Sequence changes in a minibinder against a Mytilus SCP domain-containing protein

The target was an SCP domain-containing protein from Mytilus: MSCFGCSPQYPSVKQFTSEGLILHNTIRRKHNVPPLKFAKDLVQHAQEWAEYLVKTNQDTPEVQHLRRKNIGQNITVKDSYENYAVDYSAEDIIKEWYSGVDIYQPYFGREPPPLEIIKGYGHFSQMVWKDTKEMGMGKAIGNDRTVIVASYRPAGNGLTKFTDNVKEPNDKVLIFKYFKM

Starting binder: SDEEMDKLMEEVLEKLRKYFGDDAEKVLKEMIKEVFGGGVGPGFEEVKVLMNLLAEEYIEKYIAKQ

This is the structural model for those sequences.
């Protein structure tokens, strides 16, 4: 009855957000790009957006809400049919977003096809975007969905910029074929 | 800006109307779901390119079926 069921939990939102940054920076080190820092306004932006998508039951951001200049996003919506949403760890979400590295394999060193940003690799490429400096991450759990948002500045996935911003991983990179162990 | 995004969507809609007539708004809504539903939040320049590429795909499929 309060909006407690709409608030993030399990683990605390602060713990989830911190683990998300650590995992991003582990992956970025493997891709030979500098680490990200939190920005307070991006943490707030990501959390507010996650709560909005839970409250409004929308699957996609509305066009009017996305037009903050130079902020990129990774968004995942997880629906449940059991009258309660399931929680997800930072590792669960980062593993899912990083899985796009497999689709990206043929494009290291060149510009990938644009439509694959939205159909395949866009979550991955934003996570490892060299020129992105700051991030924030939020999670909201409602009655029948969980929404996770990461916000990034400067935005990644800029067309013509992939060659310089998405670097091949070193040979210690996770093998995604085996992520679902 | 919001104004630039609205103008883009109107321009895309006008292109779609030439082929889809009364169904153009339905097609536009499906395209918006494809561009924004992947969860990557593309910037305005990327949305512009993606919407135009996707419109060409829809139009080409329509013409091929005529």
């Amino acid at each position: 009855m309060s909006c407690f069921g709409c608030s993030p939990q399990y683990p605390s939102v602060k713990q989830f957000t911190s683990e998300g940054l650590i995992l991003h920076n582990t992956i970025r080190r493997k891709h030979n790009v500098p680490p990200l820092k939190f920005a307070k306004d991006l943490v707030q932006h990501a959390q507010e957006w996650a709560e909005y998508l839970v409250k409004t039951n929308q699957d996609t951001p509305e066009v009017q809400h996305l037009r903050r200049k130079n902020i990129g996003q990774n968004i995942t919506v997880k629906d449940s049919y059991e009258n309660y949403a399931v929680d997800y760890s930072a590792e669960d979400i980062i593993k899912e977003w990083y899985s796009g590295v497999d689709i990206y394999q043929p494009y290291f060193g060149r510009e990938p096809p644009p439509l694959e940003i939205i159909k395949g690799y866009g979550h991955f490429s934003q996570m490892v975007w060299k020129d992105t400096k700051e991030m924030g991450m939020g999670k909201a759990i409602g009655n029948d969905r969980t929404v996770i948002v990461a916000s990034y500045r400067p935005a990644g996935n800029g067309l013509t910029k992939f060659t310089d911003n998405v670097k091949e991983p070193n040979d210690k990179v996770l093998i995604f074929k085996y992520f679902k162990m | 800006s919001d104004e630039e995004m609205d103008k883009l969507m109107e321009e895309v809609l006008e292109k779609l109307r030439k082929y889809f007539g009364d169904d153009a708004e339905k097609v536009l809504k499906e395209m918006i779901k494809e561009v924004f539903g992947g969860g990557v939040g593309p910037g305005f320049e990327e949305v512009k390119v993606l919407m135009n590429l996707l419109a060409e795909e829809y139009i080409e499929k329509y013409i091929a079926k005529q």

All structures and binding effects described here were computed, not measured.

With E34N engineered into the binder, the target was predicted to find it a looser partner. In helix 2, the glutamate had grazed target I118 and K119, whereas asparagine rested against I118 alone. Losing a negative charge near the lysine may have outweighed a new salt bridge between binder D2 and target R68. The starting sequence remained the working design.

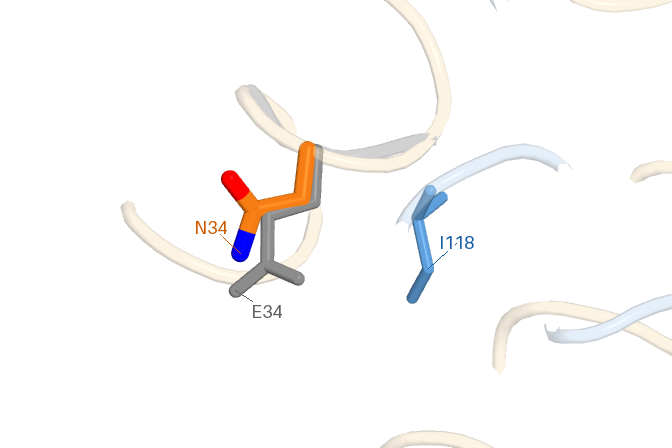
E34N beside target I118, with the old binder laid onto the new pose, the old side chain gray, the new one orange and target residues blue. In every panel, a dashed line is a polar contact in that particular model; the discussion ignores those that don't recur across predictions.

For F44L, predicted binding persisted about unchanged relative to the working design. This helix 3 phenylalanine had only brushed target R67, and leucine made no lasting contact, suggesting that the ring contributed little. F44 stayed.

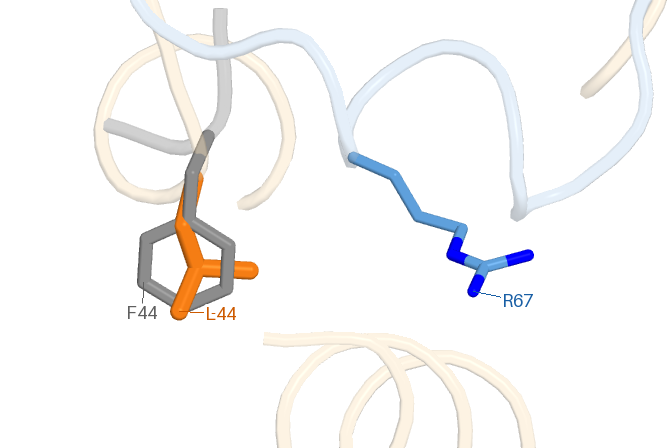
F44L with target R67.

The G41Y variant's predicted affinity increased. Glycine, in the loop between helices 2 and 3, had scarcely reached target G72 and Q73. Tyrosine lay against target P61, Q73 and I75 and formed a backbone-to-backbone hydrogen bond with Q73, while binder E34 gained a salt bridge to target K119. The ring probably covered exposed strand surface, and replacing flexible glycine may have steadied the loop. This became the working design.

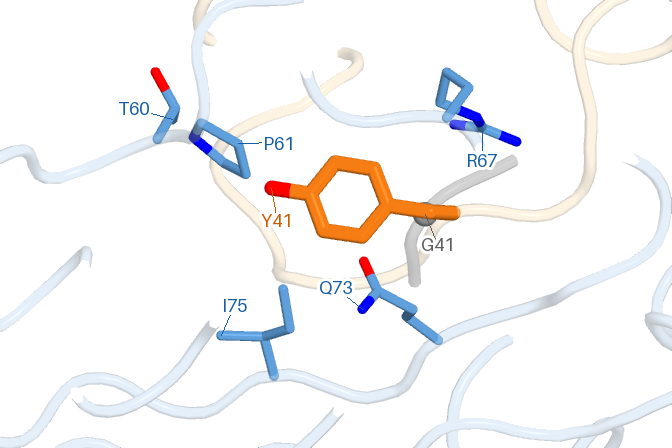
G41Y among target P61, Q73 and I75.

In terms of modelled binding, G38D+Y41G was a large step backward. Binder G38 had hydrogen-bonded through its backbone to target H123, and binder Y41 had gripped the strand at target Q73. The variant could not be placed reliably, leaving its contacts unknown. Removing the ring was a likely cost, although the aspartate may have added to it. Neither change was kept.

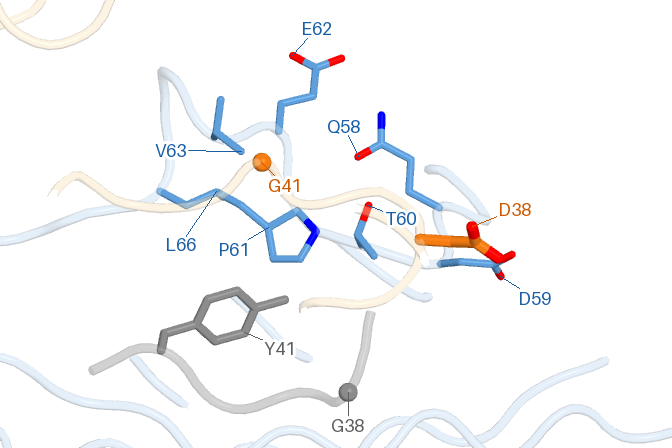
G38D+Y41G laid onto the earlier design's pose, near target D59, T60, P61 and V63.

Given E34R, the binder was expected to be a looser partner. The salt bridge to target K119 gave way to an arginine close to that lysine, where like charges presumably repelled, and binder V35 lost contact with target I118. As with asparagine, the result suggested a preference for an acidic side chain here. E34 was retained.

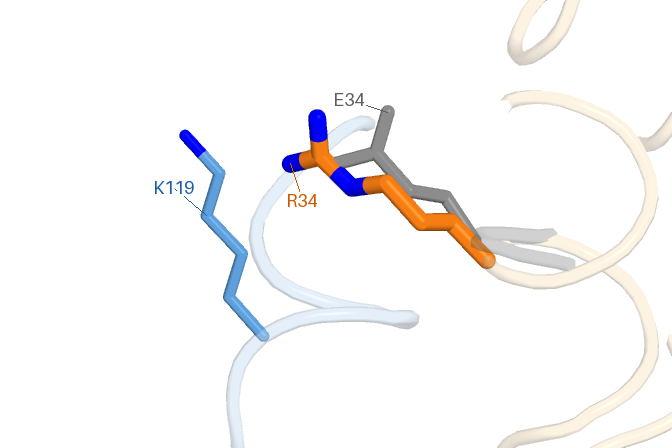
E34R next to target K119.

For F36H+G39A+F44K, computed binding deteriorated sharply, and no dependable bound structure emerged. Binder F36 had rested on target V63, the backbone of binder G39 had hydrogen-bonded to target I75 and H123, and binder F44 had lacked a stable contact. A more polar ring or an added methyl in the loop could have disturbed the fit, but the effects were inseparable. The variant was dropped.

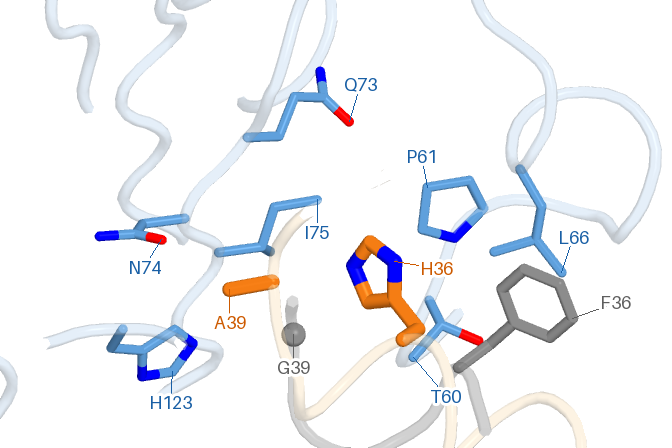
F36H and G39A with target P61, L66, I75 and H123.

The V40L+L50Y+L53F variant's predicted affinity decreased. Loop residue 40 added target I117 and I118 to its contacts with G122 and H123. In helix 3, the tyrosine kept target P114 but exchanged L115 for I117 and I118, while the phenylalanine stayed on P114 and L115. However, binder G39 lost its hydrogen bond to target H123, and binder E34 and V35 also lost their contacts. The extra bulk may have displaced neighbours, and it was not adopted.

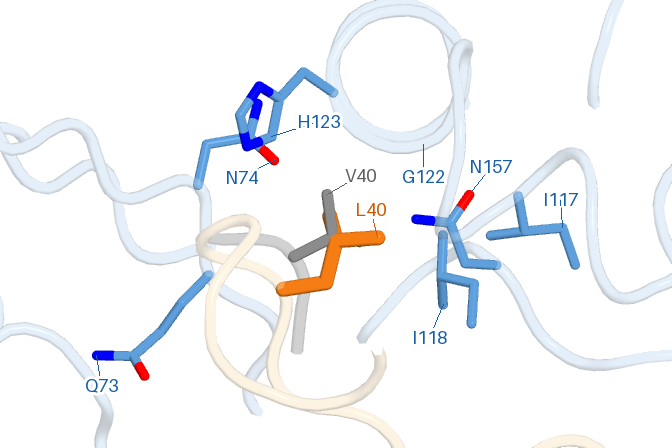
V40L among target I117, I118, G122 and H123.

In predicted binding, E46A+V47A+L54N was a major setback, with no trustworthy placement on the target. Along helix 3, E46 had lain against target G158 and L159 and hydrogen-bonded to the L159 backbone, which an alanine side chain cannot do. Binder V47 had held no regular contact, and binder L54 had skimmed target L115 and K119. Losing the glutamate was thus a plausible but unisolated cause. The working design stood.

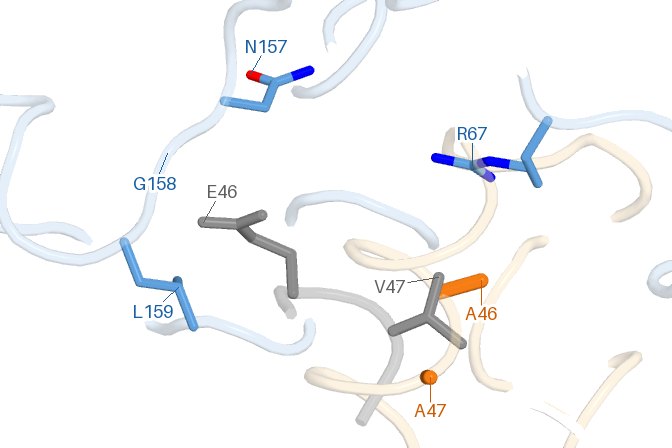
E46A and V47A laid onto the earlier design's pose, with target R67, N157, G158 and L159.

With V12I+I63L built in, the target was predicted to find the binder an essentially unchanged partner. These conservative swaps in helices 1 and 3 had no persistent target contact before or after, and were not kept.

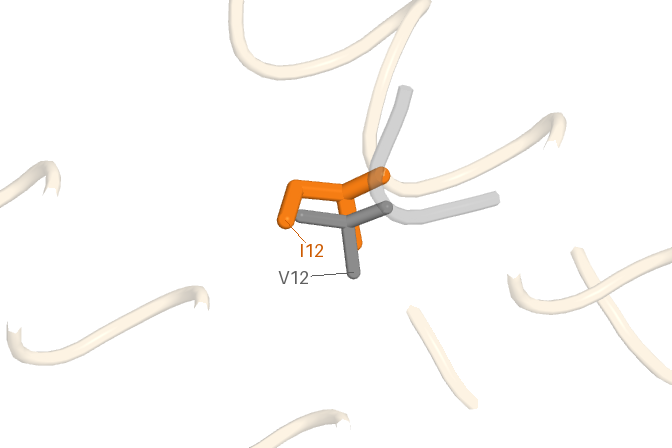
V12I, with no target residue close enough to be drawn.

For D2N+G37Y, modelled binding held about level, although the binder shifted. In helix 1, residue 2 went from grazing target Q64 to hydrogen-bonding with R67. At the end of helix 2, residue 37 went from brushing target T60 to lying against target L53 and I75, with a backbone hydrogen bond to H123. These gains were perhaps cancelled as binder G38 and G39 lost their bonds to target H123 and I75, respectively, and binder E34 lost its salt bridge. Both changes were set aside.

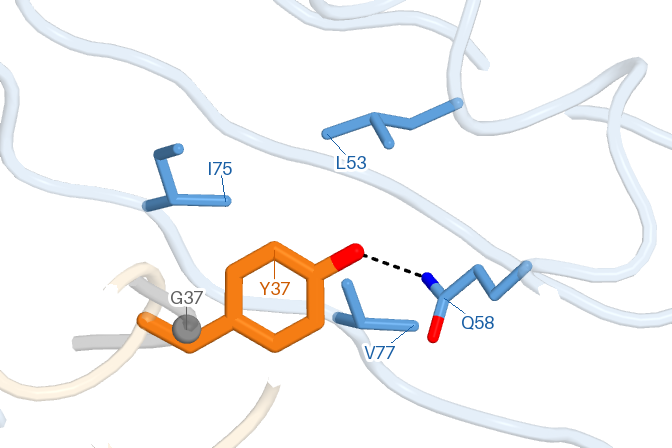
G37Y with target L53, Q58, I75 and V77, the old binder laid onto the new pose.

The P42L+K65A variant's predicted affinity increased greatly. Loop residue 42 touched the target only lightly either way, and residue 65 in helix 3 never engaged it, so their own contacts did not explain the gain. Binder Y41, however, newly reached target I71, G72 and A155. Removing proline's backbone constraint may have let the tyrosine settle, though neither change was tried alone. Binder E34's salt bridge and G38's hydrogen bond disappeared, suggesting that neither was essential. Both changes entered the working design.

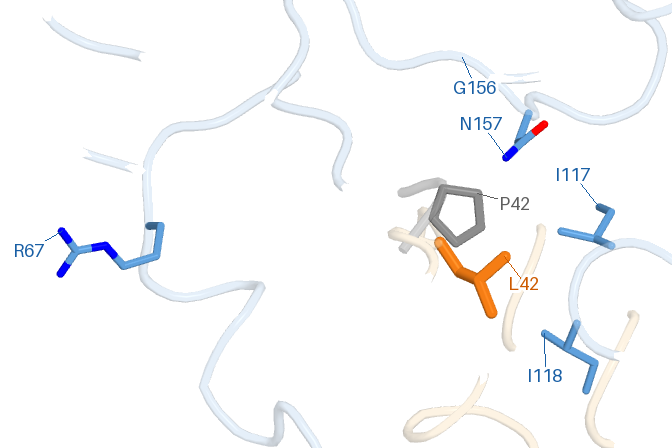
P42L with target R67, I117, I118, G156 and N157.

In terms of computed binding, F36H+L50F+L54E was a long step backward. Binder residue 36 moved from target H65 to T60 and Q64. Phenylalanine at 50 kept target L115 and I118 but lost P114, glutamate at 54 hardly reached target L115, and binder E57 lost a salt bridge to target K119. Poorer coverage of this hydrophobic patch may have contributed. The variant was discarded.

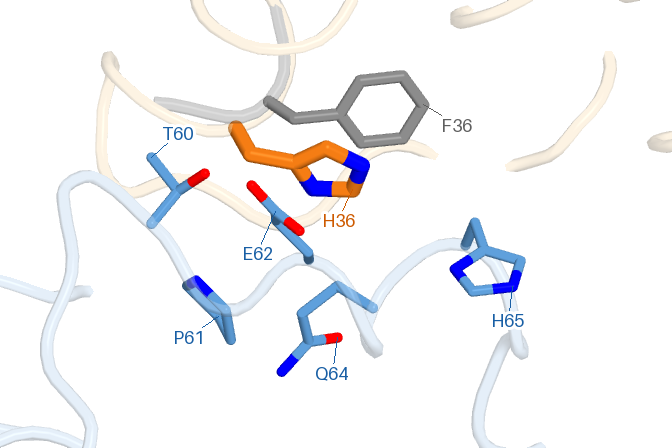
F36H near target T60, P61, Q64 and H65.

With E14G+G38S+L50I introduced, the target was expected to find the binder a tighter partner. Residue 14 in helix 1 remained outside the interface. Serine at 38 settled against target I118, which glycine had only skimmed, and isoleucine at 50 added target I117 to P114, L115 and I118. A closer fit without much added bulk was a reasonable explanation, although no single change could be credited. All were carried forward.

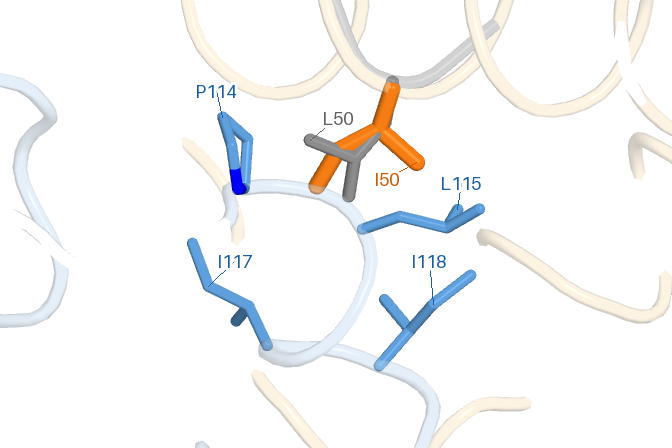
L50I against target P114, L115, I117 and I118.

For G39A+I50M, predicted binding deteriorated steeply. Alanine kept the backbone bond to target I75 and leaned on that residue, but lost the bond to target H123. Methionine gave up target I118, and binder L54 came away from target L115. Both variants containing G39A had fared very poorly, hinting that the loop needed glycine there, though each carried other changes. The working design was left alone.

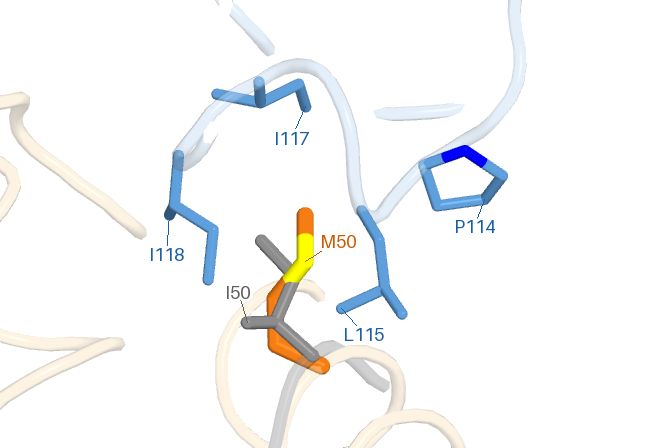
I50M with target P114, L115, I117 and I118.

The S38R+Y41T variant's modelled affinity decreased. Arginine stayed on target I118 and added hydrogen bonds to G120 and H123. Threonine preserved the backbone pairing with target Q73 and added a side-chain bond to it, but no longer reached I71 or A155. The new polar contacts apparently could not replace the surface covered by the ring. S38 and Y41 were retained.

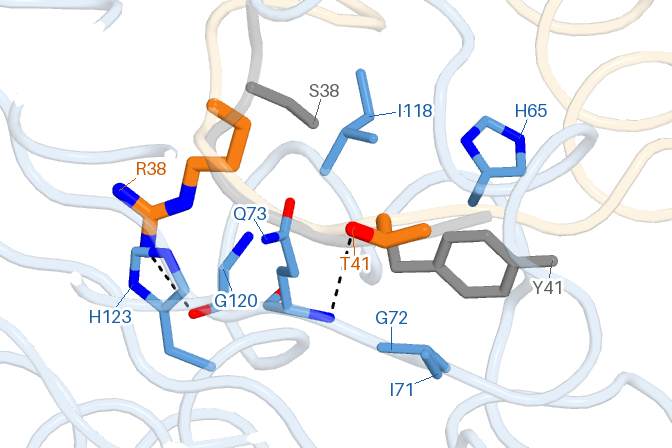
S38R+Y41T with target I71, Q73, I118, G120 and H123.

In predicted binding, D2N+M5Y was neither a clear gain nor a clear loss. In helix 1, residue 2 made no sustained contact in either form, and tyrosine at 5 lost only methionine's glancing touch on target P61. Neither was adopted.

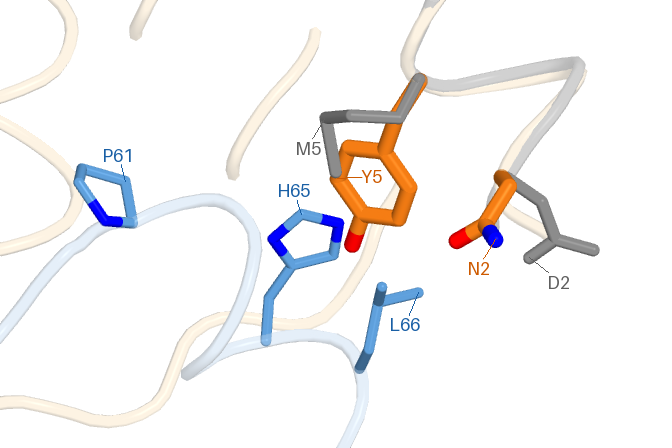
D2N+M5Y with target P61, H65 and L66.

With S1D+E46L+L53K engineered in, the binder was predicted to be a much looser partner. Its N-terminal residue stayed unengaged. Leucine at 46 met target I117 instead of G158 and L159, forfeiting the hydrogen bond, and binder V49 also left target L159. Lysine at 53 kept target P114 but lost L115. Either loss could have loosened helix 3, and the variant was rejected.

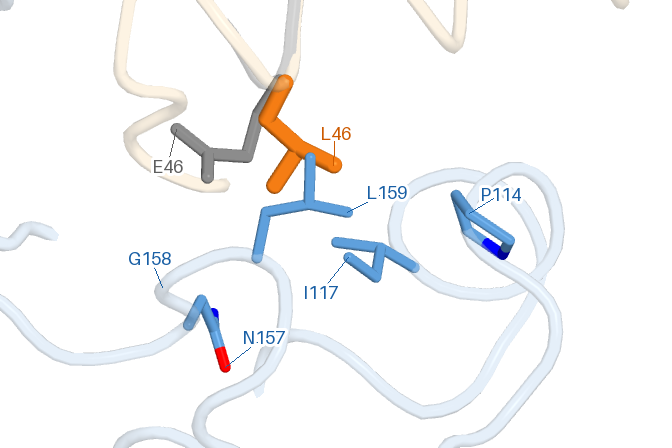
E46L with target P114, I117, G158 and L159.

The best design overall carried E14G+G38S+G41Y+P42L+L50I+K65A and was predicted to bind far better than the start, with a confidently modelled interface: SDEEMDKLMEEVLGKLRKYFGDDAEKVLKEMIKEVFGSGVYLGFEEVKVIMNLLAEEYIEKYIAAQ

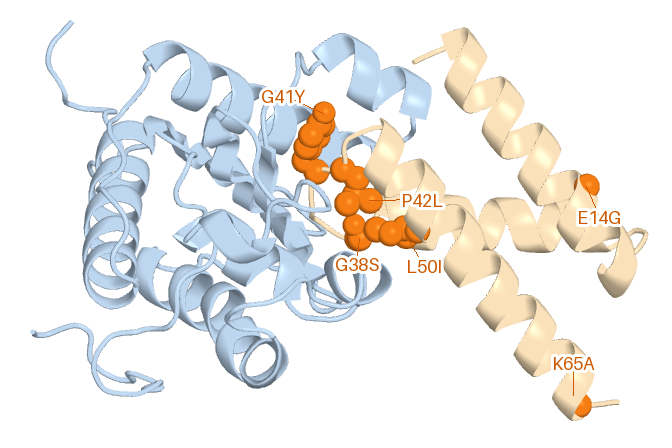
The whole final complex, with the target pale blue, the binder pale orange and side chains that differ from the start as orange spheres.

The predictions favored a binder loop paired with the target strand, G39 bonding to target I75 and H123 and Y41 to target Q73. Tyrosine at 41 had the most direct support, as the only change that helped when made alone. Around it, the favored loop had a small residue at 38, glycine at 39, valine at 40 against target I118, G122 and H123, and probably leucine rather than proline at 42. Just before the loop, binder F36 supplied a nonpolar ring against target P61.

On helix 3, the predictions favored glutamate at 46 for the backbone of target L159, and aliphatic side chains at 49, 50, 53 and 54 over target P114, L115, I117, I118 and L159, with binder E57 pairing with target K119. They argued against positive charge at 34 and, on evidence from combined changes only, against alanine at 39, histidine at 36, aromatics or methionine at 50, polar residues at 53 or 54, and replacing binder Y41 or E46.